The target is a eukaryotic protein with a glutaredoxin domain. An antibody Fv is modelled against a site made of a lysine-rich helix and nearby loops.

Target sequence: MGDCFSSGGGGEGSSGVSKEDAKKLVDDEIAGNKVVVFSKSYCPHCKKAKAALDSIGVEYKVIELDGRGDCDTIQDYLNQLTGARTVPRVFIDGKCIGGGSETVALKNSGELQKMIASTNPLPTKVEGAEEEGGGGGGGLHHD

Starting antibody: VH: QITLKESGPTLVKPTQTLTLTCTFSGFSSDDDVDDDSWIRQPPGKALEWLALIDYNDKKSNNPSLKSRLTVTKDTSKNQVVLTMTNMDPVDTATYYCARLDFDDPKEYWGQGTLVTVSS VL: DIQMTQSPSSLSTSVGDRVTITCRASQGIYDALAWYQQKPGKAPKLLIYEASRLQSGVASRFSGSGSGTDFTFTISSLQPEDVATYFCQQDRLGTYTFGQGTKLEIK

Structure prediction before any mutation:
């Protein structure tokens, strides 16, 4: 389980970092991509999750939080959304499957492969789940 | 028993190309995921990272040595190979291979091999 | 390029003493910092990764702390087998830079 310290290095923090912008970024990424990994580039647990996905040939979107000024705000929202602040946070069809250990366990059992192959999208943003309105932040995609 | 062993020449002449092989033994699973690195240490001096090859064969080289280094991996032989061109006496060092296994995580090192570059 | 500066360069102290070694990065690296032990004639051994996490099997007297640019490595009670040179290493964004090392001896 990987932890991150508050605010990104490089001193680009702003007292006005918007929770609404972080929520929109996260919600847009998990809705727009089959598989999303929120990650830190140096974290072995994040590498473990990525390796599990790579081993079965899955294309996935990586959001590297250690390169962002809004790292803490995104992790706070991920905590609210999933119950865990730590990286990695892995999403398939908009639903969190957990972190590195959970991803590896699903791969070893064969369940990860089934989730990836499924053409039946899980319900996301069902009644009672709200997509945030508007919001300015452009989505930047990372490799 | 898990081991890494560096092999290759121990004496090279200036301008020659060095090829070192790291052989991995005792890793029990095809699903082990890891990053493999080469590091060197001149006698009495600090460690210097040279190159990394990840489990997907993506390569990273020390920028100060970038054009001189090639790293390749042969999973069928459990080997990682470093090639370093245009050797110079300042490249005299002990060369280590290392593997970071992400599972624990745990990092393993070879015993090292001293390479002397002299005319 | 991220430079890593260790302090002190050498240290001589007694069994049972608390040992502190510091490492400073030339720019922020979050907690992307490792500590290594190298005994004479041997390969380095990873002790601590991500600034404060012990590799499994490493004795609990070893610890690390810090984030950003300033990092501290501590041995809570020095043992005879801890005679070694200690290195910090940063690994942010796929770059890897070692400190110069701190040689630890027993009086």
């Amino acid at each position: 389980m990987g932890d991150c310290f508050s605010s990104g290095g490089g001193g680009e923090g702003s007292s006005g970092v918007s929770k609404e912008d972080a929520k929109k970024l996260v919600d847009d990424e998990i809705a727009g991509n089959k598989v999303v990994v929120f990650s830190k580039s140096y974290c072995p647990h994040c590498k473990k999750a990525k390796a599990a996905l790579d081993s079965i040939g899955v294309e996935y979107k990586v959001i590297e939080l250690d390169g962002r000024g809004d790292c803490d705000t995104i992790q706070d929202y991920l905590n609210q959304l999933t119950g865990a602040r730590t990286v990695p946070r892995v999403f398939i069809d908009g639903k969190c499957i957990g972190g590195g250990s959970e991803t590896v366990a699903l791969k070893n059992s064969g369940e990860l492969q089934k989730m990836i192959a499924s053409t039946n999208p899980l319900p996301t943003k069902v009644e009672g789940a709200e997509e945030e309105g508007g919001g300015g932040g452009g989505g930047l995609h990372h490799d | 028993q898990i081991t890494l062993k560096e092999s290759g020449p121990t004496l090279v002449k200036p301008t020659q190309t060095l090829t070192l092989t790291c052989t991995f033994s005792g890793f029990s699973s095809d699903d082990d995921v890891d990053d493999d690195s080469w590091i060197r240490q001149p006698p009495g001096k600090a460690l210097e990272w040279l190159a990394l090859i990840d489990y997907n064969d993506k390569k990273s080289n020390n920028p100060s040595l970038k054009s001189r280094l090639t790293v390749t991996k042969d999973t069928s032989k459990n080997q990682v190979v470093l090639t370093m061109t245009n050797m110079d006496p300042v490249d005299t060092a002990t060369y280590y291979c290392a593997r970071l296994d992400f599972d624990d995580p745990k990092e393993y090192w070879g015993q090292g091999t001293l390479v002397t570059v002299s005319s | 390029d991220i430079q890593m500066t260790q302090s002190p360069s050498s240290l001589s102290t007694s069994v049972g003493d608390r040992v502190t070694i510091t490492c400073r990065a030339s720019q922020g690296i979050y907690d992307a910092l490792a500590w290594y032990q190298q005994k004479p004639g041997k390969a380095p051994k990873l002790l601590i990764y991500e600034a404060s996490r012990l590799q499994s099997g490493v004795a609990s007297r070893f610890s690390g702390s810090g984030s950003g640019t300033d990092f501290t490595f501590t041995i809570s009670s020095l043992q005879p087998e801890d005679v070694a040179t200690y290195f910090c290493q940063q690994d942010r964004l796929g770059t890897y830079t070692f400190g110069q090392g701190t040689k630890l001896e027993i009086k």

All structures and binding effects described here are computed, and none is measured. H: and L: mark the antibody's heavy and light chains, each numbered sequentially, and unprefixed residues belong to the target. Each design is built on, and compared with, the best so far, called the reference.

L:Asp31 hydrogen-bonds to Tyr42, L:Ala32 rests against it, and L:Arg53 forms a salt bridge with Asp3. Is L:Asp31Glu/L:Ala32Gly/L:Arg53Thr likely to gain or lose affinity?

Prediction: Likely to lose a great deal. No reliable binding mode emerges. Weaker support for Tyr42 or loss of the charge pair could be responsible.

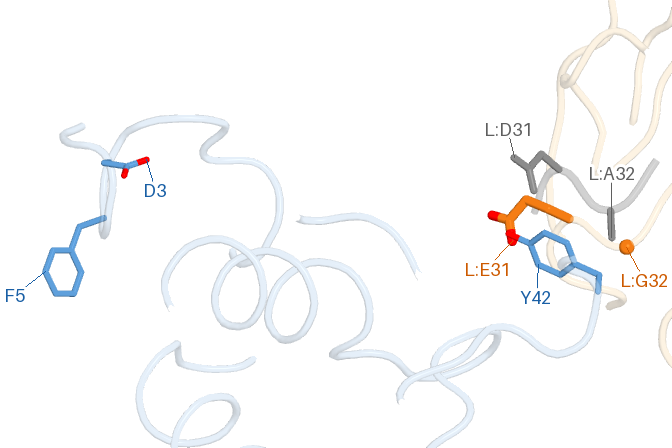
L:Asp31Glu/L:Ala32Gly near Asp3, Phe5 and Tyr42, with old side chains gray, new ones orange and target residues blue. These views use one predicted model apiece and draw its polar contacts as dashes; the text counts only contacts that most of the models share.

H:Asn56 hydrogen-bonds to Asp54, and H:Phe102 lies against Lys47 and Lys48. Does H:Asn56Gln/H:Phe102Glu give better affinity than the reference?

Prediction: No, far poorer affinity, with no clear placement on the target. Lysines have long hydrocarbon stems, which may favor a nonpolar neighbor here despite their charged tips.

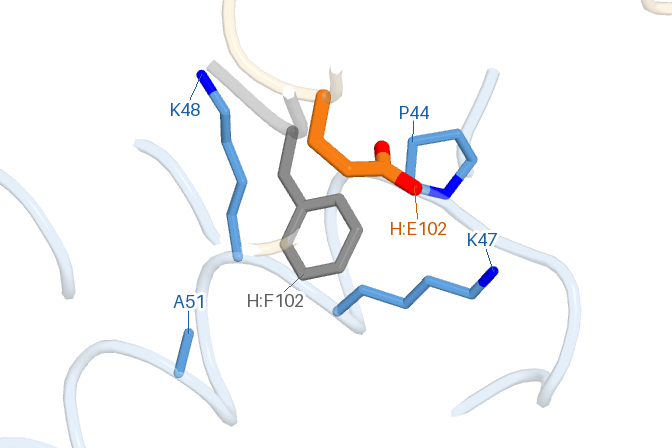
H:Phe102Glu beside Pro44, Lys47 and Lys48.

H:Val33, in CDR-H1, touches Ala51. What does H:Val33Met do to target engagement?

Prediction: Probably no change. Methionine also reaches Lys48 and Ala52, but the cost of ordering a flexible side chain may offset that. Valine stays.

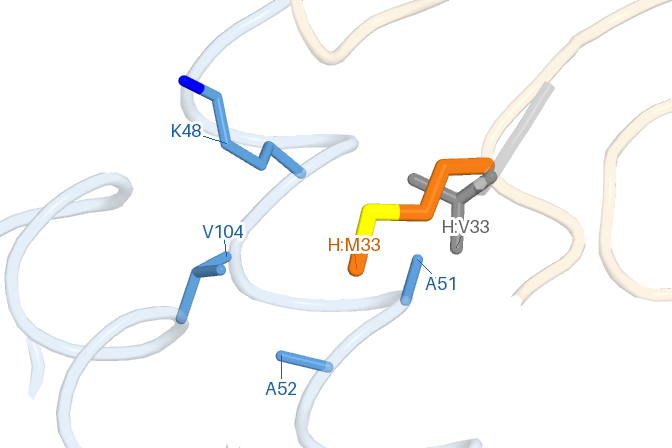
H:Val33Met with Lys48, Ala51 and Ala52.

H:Ser29 has no lasting target contact, while L:Asp31 hydrogen-bonds to Tyr42. Would H:Ser29Pro/L:Asp31Lys be a gain or a loss for binding?

Prediction: A gain, and this becomes the reference. The lysine lies against Phe5 and Tyr42 and makes a backbone hydrogen bond with Tyr42. Nearby, L:Arg92 settles against Asp66 and L:Leu93 against Gly67. Proline remains off the target but may stiffen CDR-H1, so either mutation could contribute.

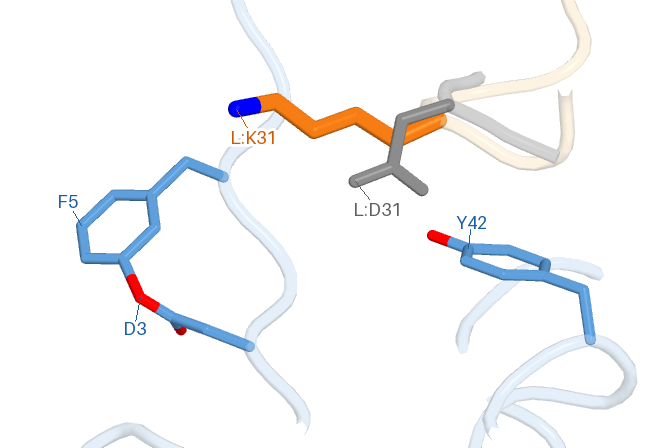
L:Asp31Lys near Phe5 and Tyr42.

H:Tyr55 hydrogen-bonds to Asp54 and the Ala51 backbone, H:Phe102 meets Lys47 and Lys48, and L:Arg53 now touches Met1. Is H:Tyr55Arg/H:Phe102Tyr/L:Arg53Ser likely to gain or lose affinity?

Prediction: Likely to lose heavily. The complex is too uncertain to interpret, though arginine may be unwelcome beside an already positive helix.

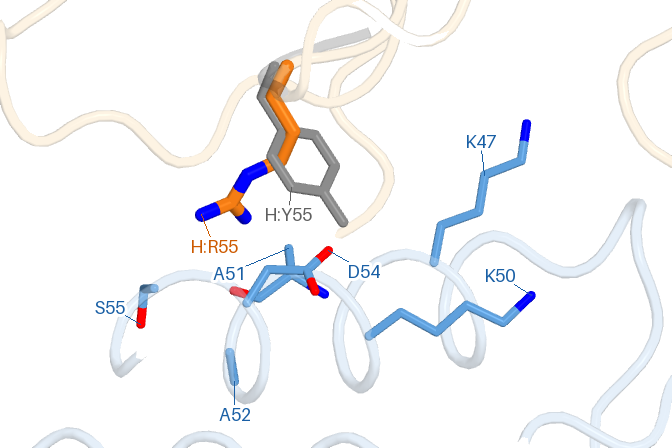
H:Tyr55Arg overlaid on the reference pose, near Lys47, Ala51 and Asp54.

H:Tyr55 bonds to Ala51 and Asp54, L:Lys31 and L:Ala32 both contact Tyr42, and L:Gly94 grazes Ser41. Does H:Tyr55Ile/L:Lys31Trp/L:Ala32Phe/L:Gly94Ser improve on the reference's affinity?

Prediction: No, affinity is much poorer, and no convincing fit is found. Two large rings added to CDR-L1 may crowd Tyr42, and isoleucine lacks tyrosine's hydrogen-bonding hydroxyl.

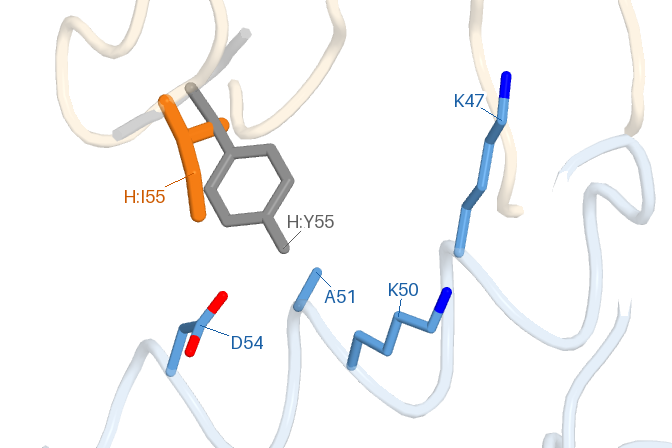
H:Tyr55Ile overlaid on the reference pose, beside Ala51 and Asp54.

H:Asp35 forms a salt bridge with Lys47, L:Lys31 contacts Phe5 and Tyr42, and the framework residue L:Tyr49 leans on Pro44. How does H:Asp35Thr/L:Lys31Ile/L:Tyr49Met affect engagement?

Prediction: Probably far weaker engagement, with no settled orientation. Removing both an acid facing Lys47 and a ring against Pro44 is a plausible cause.

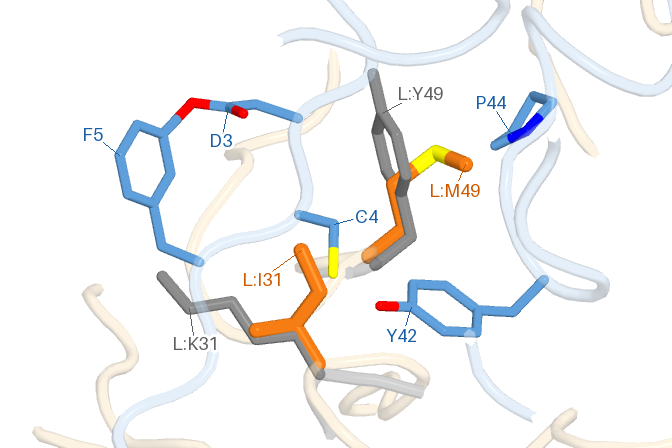
L:Lys31Ile/L:Tyr49Met overlaid on the reference pose, with Phe5, Tyr42 and Pro44.

H:Asp103 only brushes Lys48, and L:Ala32 sits against Tyr42. Would H:Asp103Leu/L:Ala32Gly be a gain or a loss?

Prediction: A large loss, leaving no trustworthy contacts to read. Both designs with glycine here fare badly, hinting that alanine supports Tyr42 or steadies the loop, although neither isolates that mutation.

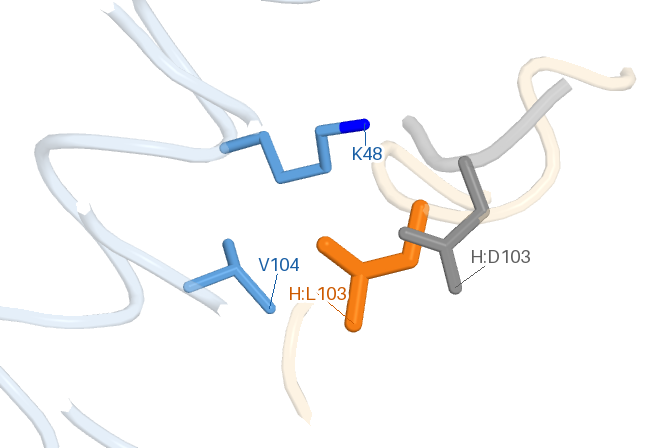
H:Asp103Leu overlaid on the reference pose, near Lys48 and Val104.

H:Phe102 contacts Lys47 and Lys48, L:Tyr49 meets Pro44, L:Glu50 spans Tyr42 and Pro44, and L:Asp91 skims Ser41 and Tyr42. Is H:Phe102Tyr/L:Tyr49Lys/L:Glu50Asp/L:Asp91Lys likely to gain or lose affinity?

Prediction: Likely to lose much of it. The antibody cannot be placed reliably. The mutations may loosen the fit around Pro44 while bringing positive charge toward a lysine-rich site.

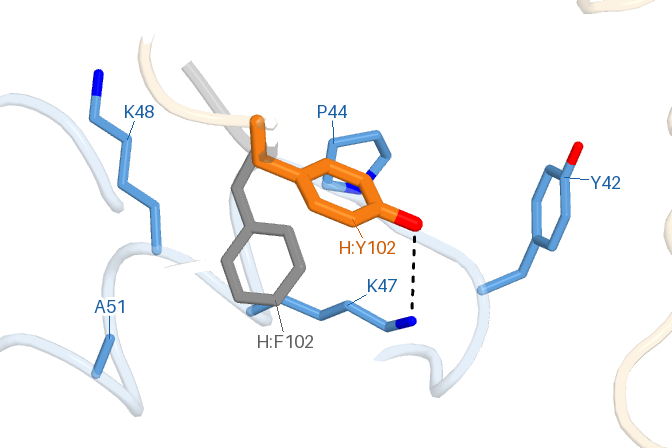
H:Phe102Tyr among Pro44, Lys47 and Lys48.

H:Val33 touches Ala51, and L:Lys31 lies along Phe5 and Tyr42. Does H:Val33Phe/L:Lys31Asn give better affinity than the reference?

Prediction: No, far poorer, with an unresolved binding mode. A rigid ring may not fit where flexible methionine does, and asparagine offers the target's rings less nonpolar surface than lysine.

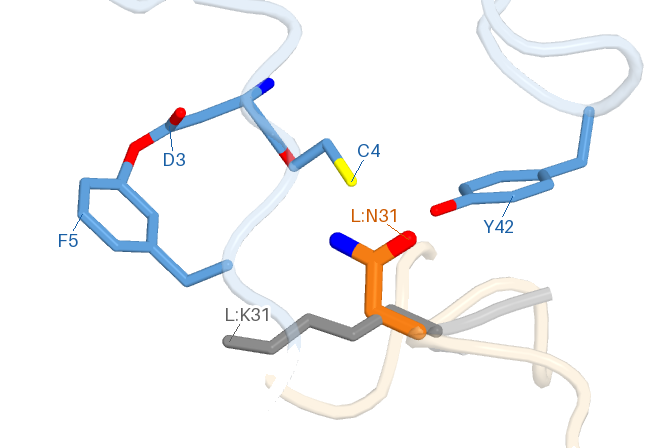
L:Lys31Asn overlaid on the reference pose, near Phe5 and Tyr42.

H:Asp34 has no stable contact, H:Pro105 meets Pro44, and L:Asp91 grazes Ser41 and Tyr42. L:Tyr30 touches Tyr42, Asp66 and Cys71 and bonds to the Arg68 backbone. What does H:Asp34Asn/H:Pro105Ile/L:Tyr30Asp/L:Asp91Gln do to engagement?

Prediction: Probably stronger engagement, and all four mutations carry forward. L:Asp30 forms a salt bridge with Lys40 and a hydrogen bond with Tyr42, while the other three positions keep much the same contacts. H:Phe102 trades Lys48 for Pro44, and L:Arg92 loses its packing against Asp66. The new charge pair is a likely contributor, but it is not tested alone.

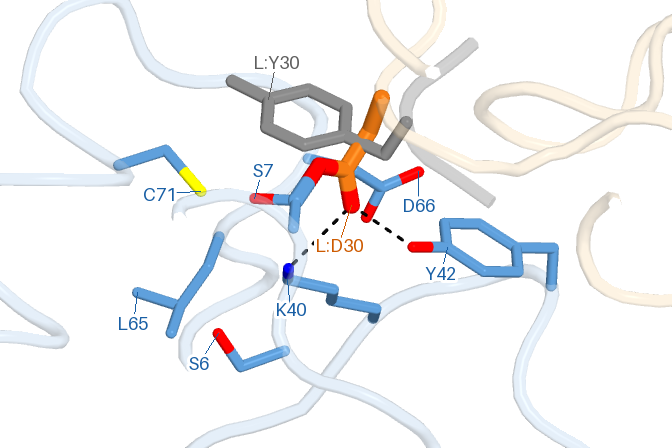
L:Tyr30Asp with Lys40, Tyr42 and Asp66.

H:Asn56 now only skims Asp54, while L:Asp30 holds Lys40 and Tyr42. Would H:Asn56Tyr/L:Asp30Arg be a gain or a loss?

Prediction: A large loss, with no dependable pose. Reversing the charge next to Lys40 probably turns attraction into repulsion, though the bulky tyrosine may also matter.

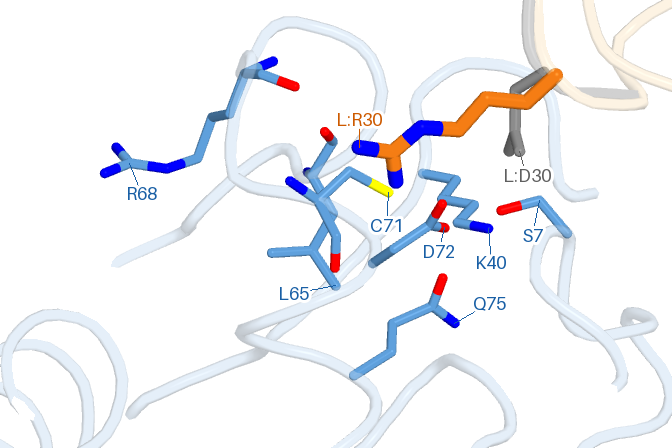
L:Asp30Arg overlaid on the reference pose, near Lys40, Arg68 and Asp72.

L:Lys31 now touches Ser7 and Tyr42, keeping its backbone hydrogen bond with the latter. Is L:Lys31Leu likely to gain or lose affinity?

Prediction: Likely neither; affinity probably holds. Leucine retains only the packing against Tyr42, suggesting that a positive charge is not essential here. Lysine stays.

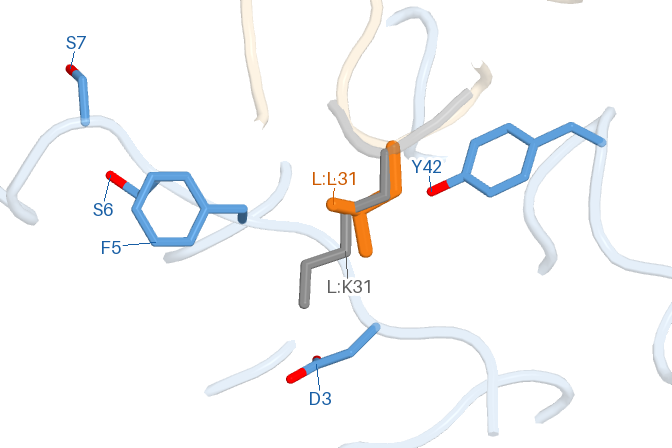
L:Lys31Leu beside Phe5, Ser7 and Tyr42.

H:Asp54 forms a salt bridge with Lys47, H:Asp103 brushes Lys48, and L:Arg53 touches Phe5 and bonds to the Asp3 backbone. Does H:Asp54Glu/H:Asp103Leu/L:Arg53Thr give better affinity than the reference?

Prediction: Yes, better affinity, making this the new reference. The mutated residues' contacts do not explain it: glutamate scarcely reaches Lys47, and the others make no lasting contact. The antibody shifts, so that L:Arg92 gains packing and a salt bridge with Asp66. H:Tyr55 moves onto Lys47, giving up its hydrogen bonds to the target's Ala51 and Asp54.

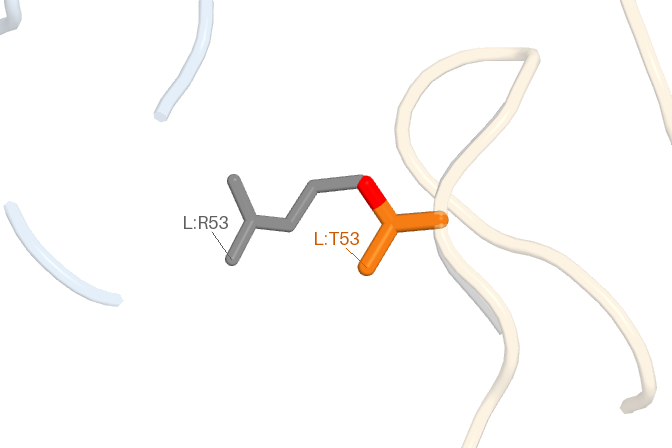
L:Arg53Thr with the old binder overlaid on the new pose and no target residue close enough to draw.

H:Glu54 lightly touches Lys47, and H:Phe102 rests against it. How does H:Glu54Ser/H:Phe102Asp affect engagement?

Prediction: Probably much weaker engagement. Aspartate still contacts Lys47, but serine has no steady partner. The pose changes, H:Tyr55 trades Lys47 for a bond to Asp54, L:Lys31 loses its bond with Tyr42, and L:Arg92 loosens against Asp66. As with the earlier glutamate, an acid may be a poor substitute for nonpolar surface at H:102.

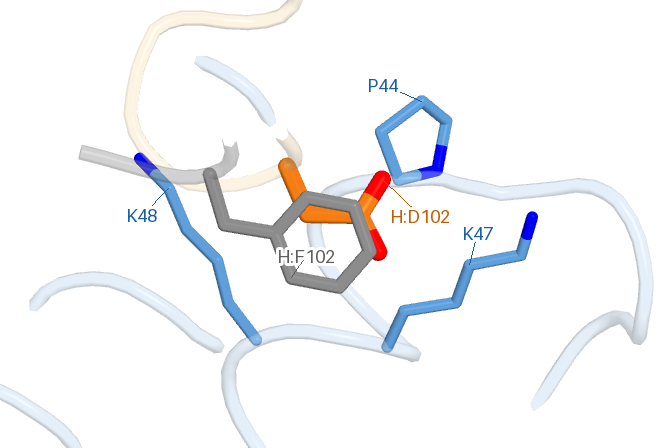
H:Phe102Asp near Pro44, Lys47 and Lys48.

H:Phe102, in CDR-H3, lies against Lys47. Would H:Phe102Leu be a gain or a loss?

Prediction: A gain, and the mutation is kept. Leucine contacts both Pro44 and Lys47, and the pose adjusts to bring H:Leu103 against Lys48. A smaller, branched side chain that is still nonpolar seems to fit this helix better than the ring.

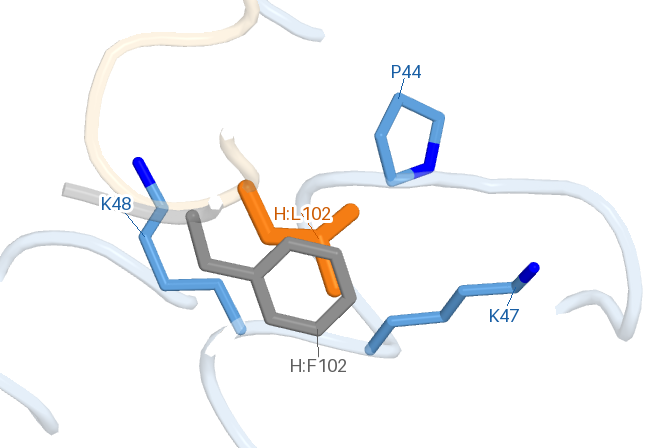
H:Phe102Leu near Pro44, Lys47 and Lys48.

This last design is the best overall, and it is predicted to bind far better than the starting antibody.

Final sequence: VH: QITLKESGPTLVKPTQTLTLTCTFSGFSPDDDVNDDSWIRQPPGKALEWLALIEYNDKKSNNPSLKSRLTVTKDTSKNQVVLTMTNMDPVDTATYYCARLDLLDIKEYWGQGTLVTVSS VL: DIQMTQSPSSLSTSVGDRVTITCRASQGIDKALAWYQQKPGKAPKLLIYEASTLQSGVASRFSGSGSGTDFTFTISSLQPEDVATYFCQQQRLGTYTFGQGTKLEIK

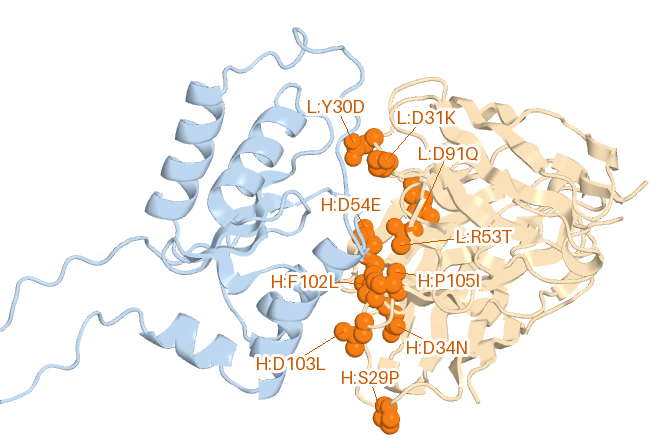
The final complex, with the target pale blue, the binder pale orange and side chains that differ from the start as orange spheres.

What does this target want from a binder? Along the helix, the predictions favor aliphatic side chains in CDR-H3: H:Leu102 against Pro44 and Lys47, H:Leu103 against Lys48, and H:Ile105 against Pro44 and His45. Only H:Leu102 shows its benefit as a single mutation. Around them, L:Tyr49 and L:Glu50 cover Pro44, while H:Val33 and H:Tyr55 cover Ala51.

The predictions also favor complementary charges, with H:Asp35 and H:Glu54 facing Lys47, L:Asp30 facing Lys40, and L:Arg92 facing Asp66. Tyr42 appears well served by a small alanine at L:32 and either lysine or leucine at L:31.

They disfavor acids or tyrosine at H:102, arginine at L:30, glycine or a large ring at L:32, and replacing H:Asp35, H:Tyr55 or L:Tyr49. These warnings all come from designs with several mutations, so the blame on any one remains an inference.